# Fitting a minibinder to a Streptomyces gas vesicle synthesis protein

How does a small protein cover a surface that mixes oily side chains, exposed backbone and charges? Burying nonpolar groups is generally favorable, but a polar group stripped of water needs a new partner. This is the problem posed by our target, a gas vesicle synthesis protein from Streptomyces.

Target sequence: MRVRPSFGPAPRAGAPRARQGGEAEATHPFAEEDPMSATAPDMATYVYAVRRCGGDVHLTGHPEGAMVRLLPFGALVAVVQDVPLRALGGPAALRRLLAPELLEPLGRLHRELVHAAGATGPTVALPVGTCYANDVRARAALEEQEERFGAALHRVTGTARATGRVERDTLARKQP

The starting binder has 80 residues: MQRFRRTDPDGNELVVEIDEDANAARVRRPDGTLLAETPLSMRAADVVMARVYIDPAKGTVEFATLNKYGDINIYIIPRQ

This is the structural model for those sequences.
Amino acid sequence: MRVRPSFGPAPRAGAPRARQGGEAEATHPFAEEDPMSATAPDMATYVYAVRRCGGDVHLTGHPEGAMVRLLPFGALVAVVQDVPLRALGGPAALRRLLAPELLEPLGRLHRELVHAAGATGPTVALPVGTCYANDVRARAALEEQEERFGAALHRVTGTARATGRVERDTLARKQP
Amino acid sequence: MQRFRRTDPDGNELVVEIDEDANAARVRRPDGTLLAETPLSMRAADVVMARVYIDPAKGTVEFATLNKYGDINIYIIPRQ
């Protein structure tokens, strides 16, 4: 079981800039017509949020992804979307992952989706950029944290706010 | 320990350390100054690539990882 990046430290909504990088890898010798296009729009399971029940979320996620859907894990469901890796900066590297032209729109659509979900019921938002290679990996990582998600959902359910019921998943991962 | 050398937007070098024993990541300047540290949500030993960006306007370090399985995570950490 590999540890999943299911709960990165905090959602990021800023205007990040992917810079550099600096890892000098041998570039592909082939012509630019074919450097990154040939093989693979690999899809990832992008995770937006966790809820107790589904069916009440009507959202548009990443425009290049499939329909937003629910992924059951234990007694809970995750709001997820199949998103091509090229839309997240490409499979070749993280060299574009933090590029502002990719990360800022991702952060905005993530926040908008979570906000809309919170208006329909208690919701825990995952950090922006929480991606798994597939549903099996996503489910396994989320199940490892099911009790913590349940507690967060319970707290949000007890909140009587008119603006929606969202708690951000903020892991206190300070391990002594 | 894996180390990745990166350059911030101002041209300064950064060192990203992936500490497998602590399962954590740290971002330092070459002189050793610690700028940010976070536990990792995935096994450090599985990380195959990392990138870093420092947001001077917000005082945060943005850090991204890719592991050997294709999982991606982004960490946004207060700079110290």

All structures and outcomes here are computed predictions, not measurements.

At the start, the binder's fifth, sixth and seventh strands cover the target's helical residues Leu94, Leu97 and Leu98. The seventh strand also pairs with a target strand, through a backbone hydrogen bond between binder Ile72 and target Cys131.

## 1. Position 75

With phenylalanine in place of Tyr75, is the binder predicted to hold the target more or less avidly than the starting design? Less avidly.

The substitution removes a hydroxyl group from the seventh strand. The binder adopts a different pose, but neither ring keeps a target contact, so local contacts do not explain the loss. Tyr75 stays.

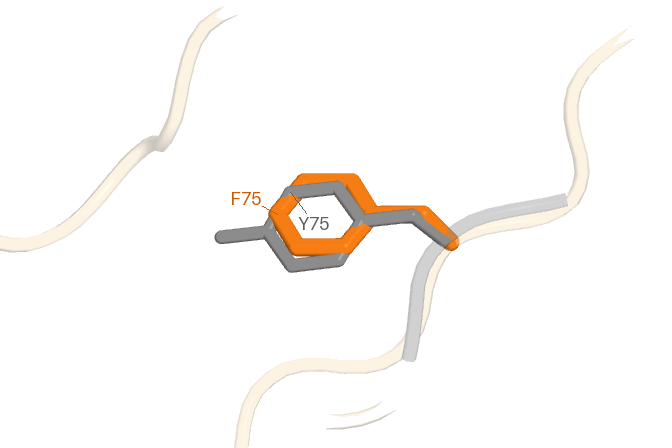
Phenylalanine (orange) in place of Tyr75 (gray), with the old binder overlaid on the new pose; target residues, blue in close-ups, are too distant to appear. Only one of the repeated predictions is pictured each time, with dashes for its possible hydrogen bonds; the text counts only contacts that most of the models share.

## 2. Positions 43 and 71

Does lysine in place of Arg43, with asparagine in place of Asp71, hurt predicted binding? Yes, badly, and both are dropped.

Arg43, in a loop, has no lasting target partner. Asp71, on the seventh strand, rests against target Tyr132 and hydrogen-bonds to the backbone of Ala133. The variant cannot be placed reliably. Losing Asp71 is the likelier cause, though this trial cannot separate the two.

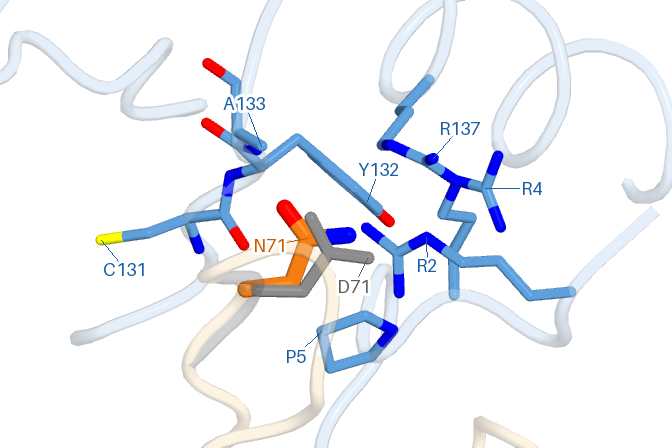
Asparagine in place of Asp71, overlaid on the earlier pose near target Tyr132, Ala133 and Arg137.

## 3. Position 71

Would proline in place of Asp71 strengthen the grip? No, the predicted grip is far weaker, so aspartate stays.

No dependable binding arrangement emerges. Proline lacks both the carboxylate and a backbone NH, and it fits poorly within strands, any of which could disrupt the contacts with target Tyr132 and Ala133.

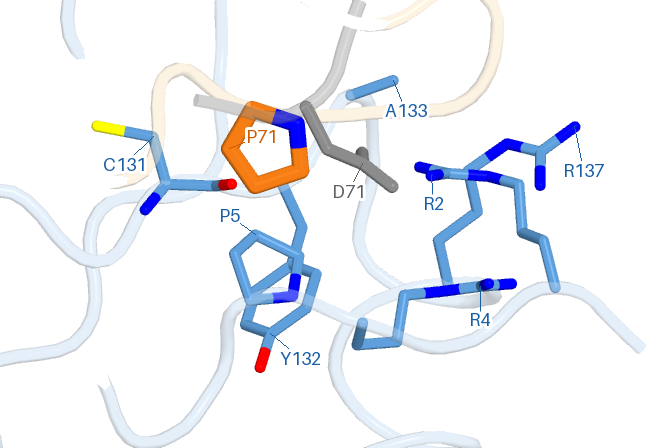
Proline in place of Asp71, overlaid on the earlier pose near target Cys131, Tyr132 and Ala133.

## 4. Positions 50 and 75

Does methionine in place of Ala50, with phenylalanine in place of Tyr75, do anything to binding? Yes, it weakens predicted binding, and neither is kept.

Ala50, on the fifth strand, only grazes target Leu94, and the variant's placement is uncertain. Phenylalanine is already unfavorable alone, so methionine's own effect remains unknown.

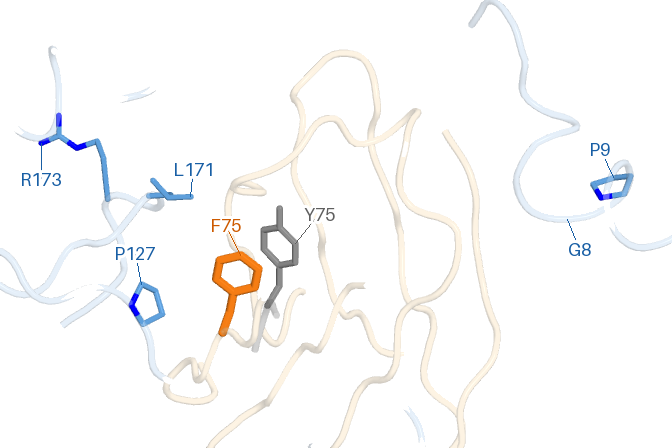
Phenylalanine in place of Tyr75, with target Pro127, Leu171 and Arg173.

## 5. Positions 43 and 66

Does valine in place of Arg43, with asparagine in place of Leu66, improve binding? No, predicted binding is far worse, and both are discarded.

Leu66, on the sixth strand, lies against target Leu94, whereas Arg43 has no steady partner. The variant finds no convincing pose. A polar amide may suit that oily spot poorly, but valine could also contribute.

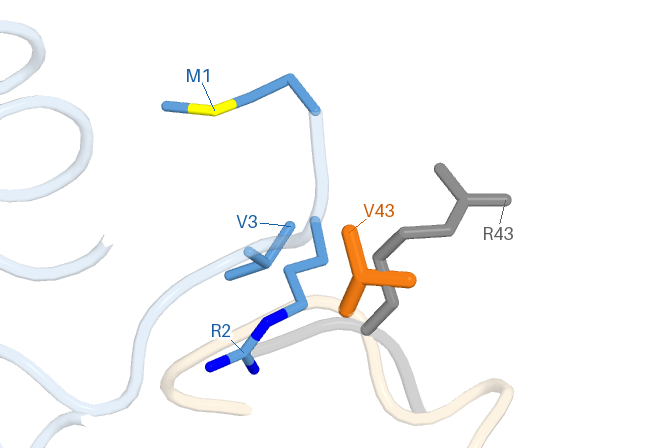
Valine in place of Arg43, overlaid on the earlier pose near target Met1, Arg2 and Val3.

## 6. Position 41

What verdict describes the predicted effect of arginine in place of Ser41? Improvement. The gain is large, making this the best design so far.

Serine, in a loop, just brushes target Leu171, while arginine lies against target Pro127. The binder shifts, and its Tyr53 gains contact with target Pro100. Arginine's reach may help, although the repositioning could matter too.

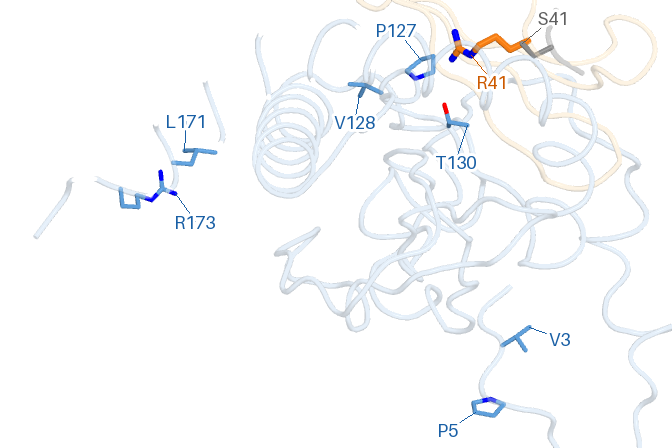
Arginine in place of Ser41, with target Pro127, Val128, Thr130 and Leu171.

## 7. Position 51

With alanine in place of Arg51, is binding expected to be more or less avid than in the best design so far? More avid, so Ala51 is carried forward with Arg41.

On the fifth strand, arginine contacts target Leu94 and Arg95 and hydrogen-bonds to the Leu94 backbone. Alanine loses that bond but keeps both neighbors, and binder Ala64 moves from target Leu97 to Leu94. Removing a bulky positive side chain beside Arg95 plausibly eases crowding or repulsion.

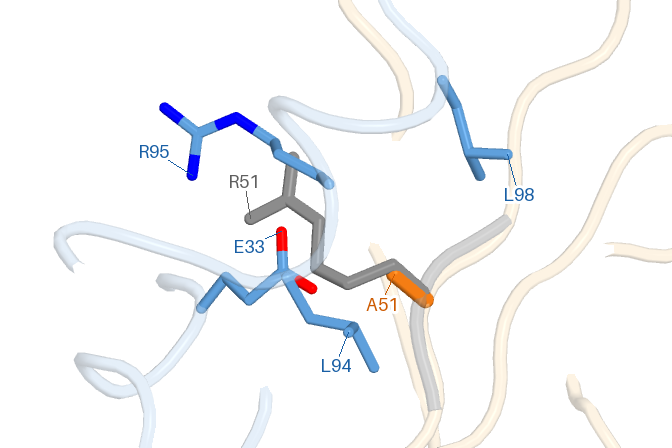
Alanine in place of Arg51, with the old binder overlaid on the new pose near target Leu94, Arg95 and Leu98.

## 8. Position 76

Does tryptophan in place of Ile76 hurt binding? Yes, predicted binding falls, and isoleucine stays.

Isoleucine, on the seventh strand, lightly touches target Leu103. Tryptophan presses against both Leu103 and Val128, and the binder moves. Accommodating the large ring may cost more than the added contact returns.

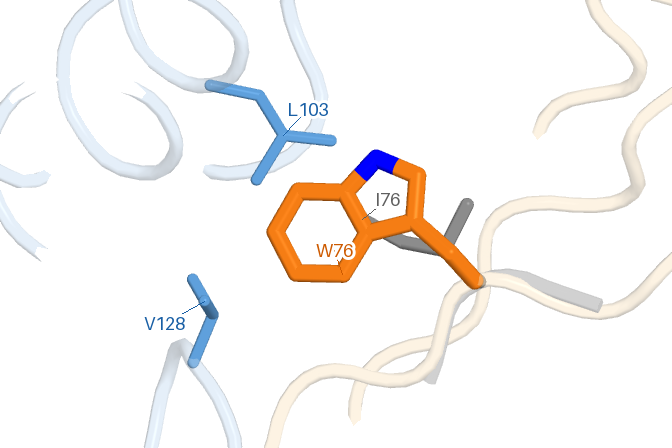
Tryptophan in place of Ile76, with the old binder overlaid on the new pose near target Leu103 and Val128.

## 9. Position 71

Would leucine in place of Asp71 tighten the grip? No, it greatly weakens the modelled grip and is dropped.

In the best design so far, Asp71 forms a salt bridge with target Arg137 alongside its Tyr132 and Ala133 contacts. Leucine branches similarly but cannot pair with a charge, which may be why the variant has no reliable placement.

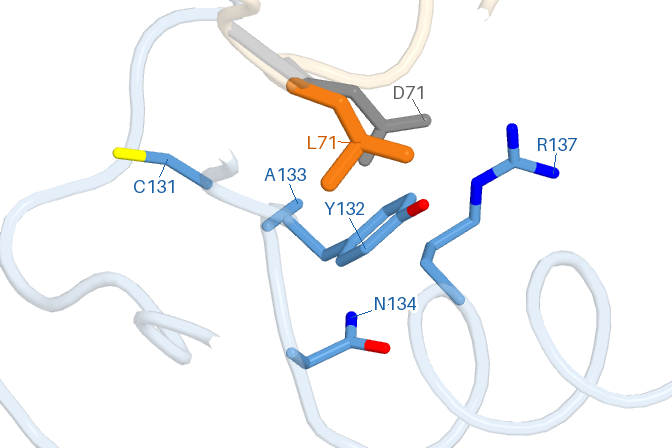
Leucine in place of Asp71, overlaid on the earlier pose near target Tyr132, Ala133 and Arg137.

## 10. Positions 41 and 76

Does asparagine in place of Arg41, with glutamine in place of Ile76, affect binding at all? Yes, predicted binding weakens, so neither is kept.

Asparagine scarcely reaches target Pro127, where arginine rests, while glutamine skims target Leu103 much as isoleucine does. The binder shifts, and its Ile74 loses a backbone hydrogen bond to target Gly129. Either substitution could be responsible.

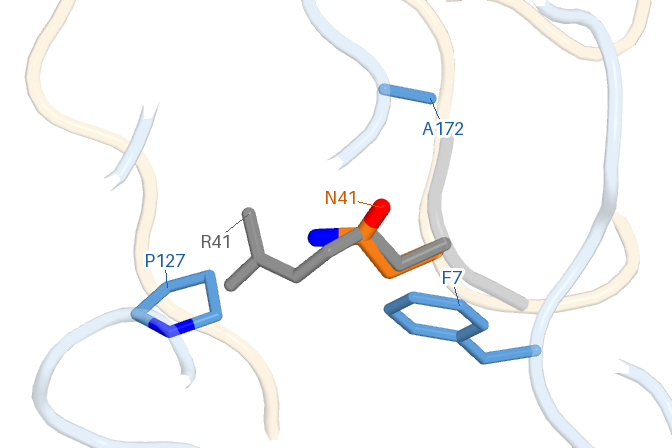
Asparagine in place of Arg41, with the old binder overlaid on the new pose near target Phe7, Pro127 and Ala172.

## 11. Position 66

Does alanine in place of Leu66 improve binding? No, the prediction is roughly neutral, and leucine stays.

The binder adjusts, and alanine still meets target Leu94. A small nonpolar side chain apparently suffices here.

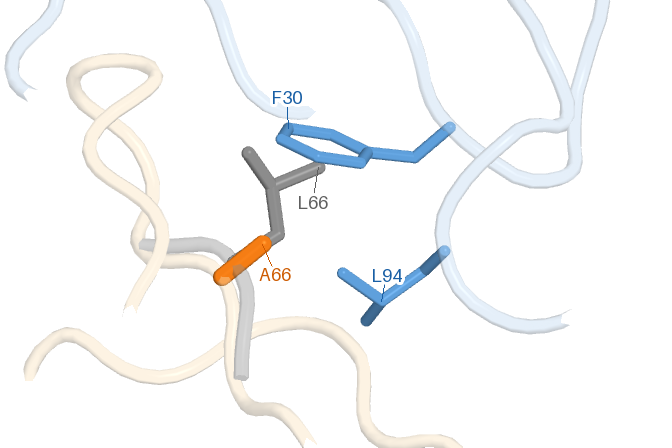
Alanine in place of Leu66, with the old binder overlaid on the new pose near target Phe30 and Leu94.

## 12. Position 41

What change in predicted binding follows from phenylalanine in place of Arg41? None, or nearly so. Arginine stays.

The ring keeps contact with target Pro127 and adds Arg168 and Leu171. As the binder moves, its Asn23 and Leu40 hydrogen-bond to the backbone of target Arg173, and its Pro39 meets target Ala172. However, binder Ile74 loses its bond to Gly129, so gains and losses may cancel.

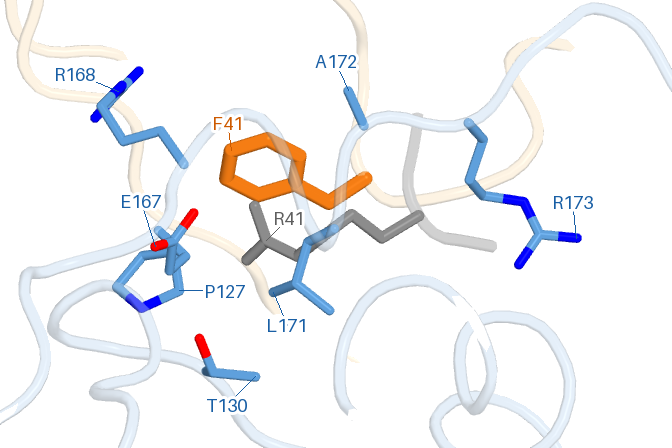
Phenylalanine in place of Arg41, with target Pro127, Arg168, Leu171 and Arg173.

## 13. Positions 58 and 71

With arginine in place of Lys58 and tryptophan in place of Asp71, is predicted binding more or less avid? Far less avid, and both are rejected.

Each original residue makes a salt bridge: Lys58, in a loop, with target Glu104, and Asp71 with target Arg137. The variant cannot be positioned with confidence. Arginine preserves its position's charge and tryptophan does not, making position 71 the stronger suspect.

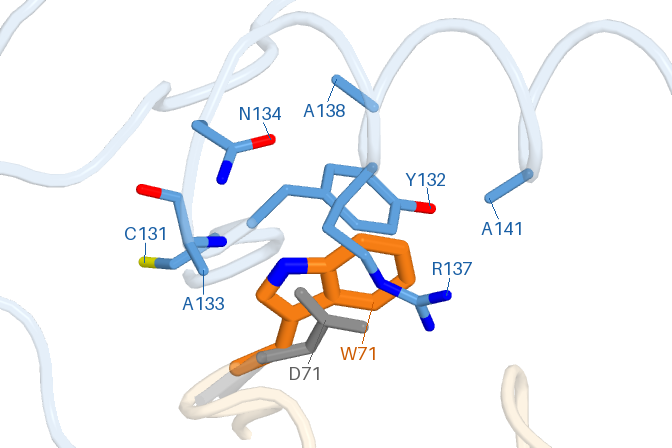
Tryptophan in place of Asp71, overlaid on the earlier pose near target Tyr132, Ala133 and Arg137.

## 14. Position 76

Does alanine in place of Ile76 hurt binding? Yes, computed binding worsens, so isoleucine remains.

Alanine loses the light touch on target Leu103, and the shifted binder again lacks the bond from its Ile74 to Gly129. Since tryptophan also fares worse, isoleucine's intermediate size and preference for strands may suit this position.

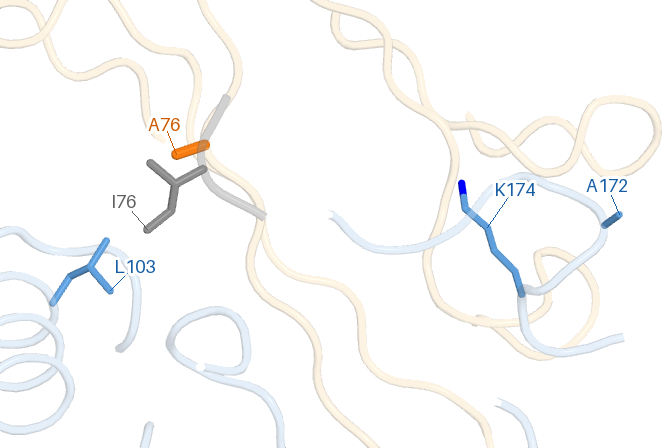
Alanine in place of Ile76, with target Leu103, Ala172 and Lys174.

## 15. Position 71

Would glutamate in place of Asp71 strengthen the hold on the target? No, the predicted hold is far weaker, and aspartate is retained.

Glutamate keeps the Tyr132 contact, the Ala133 hydrogen bond and the Arg137 salt bridge. Binder Arg41 even gains a hydrogen bond to target Thr130, and binder Met42 meets Tyr132. These contacts do not explain the loss. Perhaps the extra methylene group strains their geometry.

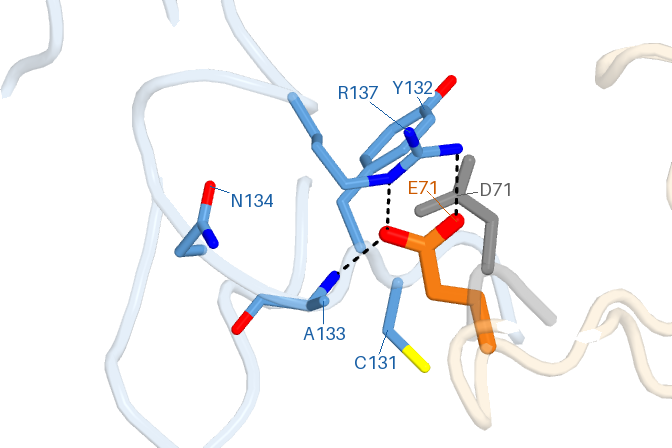
Glutamate in place of Asp71, with target Tyr132, Ala133 and Arg137.

## 16. Positions 9 and 48

Does leucine in place of Pro9, with glutamate in place of Val48, do anything to binding? Yes, it strengthens predicted binding, and both are carried forward.

The binder's Pro9, in a loop, has no stable target contact, whereas leucine reaches target Arg95 and Ala99. The binder resettles, and its Thr7 backbone hydrogen-bonds to Arg95. Position 48, on the fifth strand, has no steady partner before or after. Leucine looks the likelier contributor, but neither substitution is tested alone.

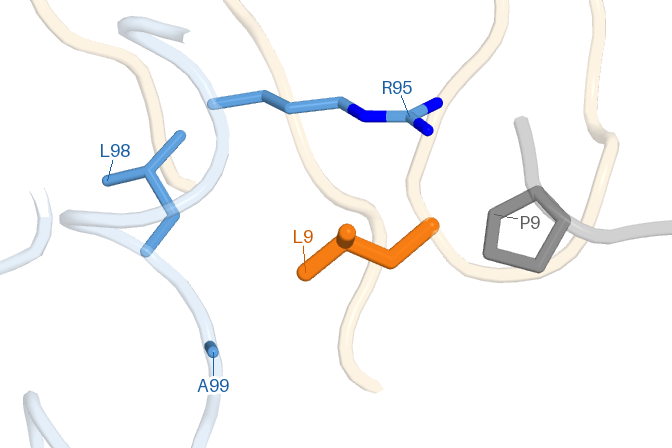
Leucine in place of Pro9, with the old binder overlaid on the new pose near target Arg95, Leu98 and Ala99.

## What this target wants

The best design overall comes from trial 16 and carries Leu9, Arg41, Glu48 and Ala51. It is predicted to bind far better than the start, with a confidently modelled interface.

Final sequence: MQRFRRTDLDGNELVVEIDEDANAARVRRPDGTLLAETPLRMRAADVEMAAVYIDPAKGTVEFATLNKYGDINIYIIPRQ

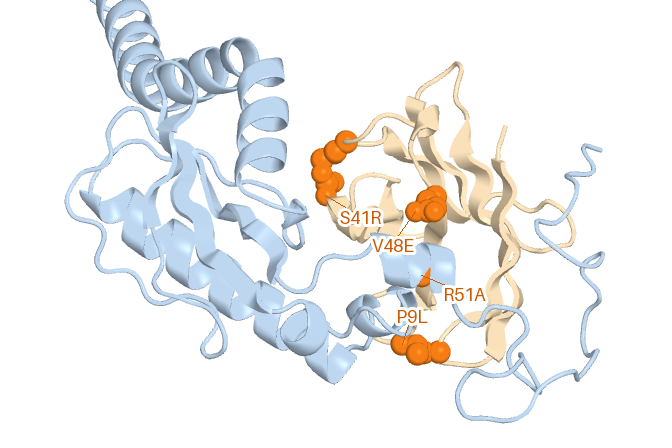
The final complex, with the target pale blue, the binder pale orange and side chains that differ from the start as orange spheres.

The predictions favor a largely nonpolar binder face, made of Met49, Ala51, Tyr53, Ala64, Leu66, Ile72, Ile74 and Ile76, over target Leu94, Leu97, Leu98 and Leu103. Alanine is preferred to arginine at 51 and tolerated at 66, while isoleucine is preferred to both alanine and tryptophan at 76. Alongside, the backbones of binder Ile72 and Ile74 pair with target Cys131 and Gly129.

In the binder's loops, they favor a large side chain at 41, arginine or phenylalanine, that reaches target Pro127. Leucine at 9, beside target Arg95 and Ala99, is favored at least when paired with Glu48.

The strictest predicted preference is for aspartate at binder position 71, facing target Tyr132, Ala133 and Arg137. The predictions argue against replacing it, even with glutamate, and against adding bulk merely to gain contacts.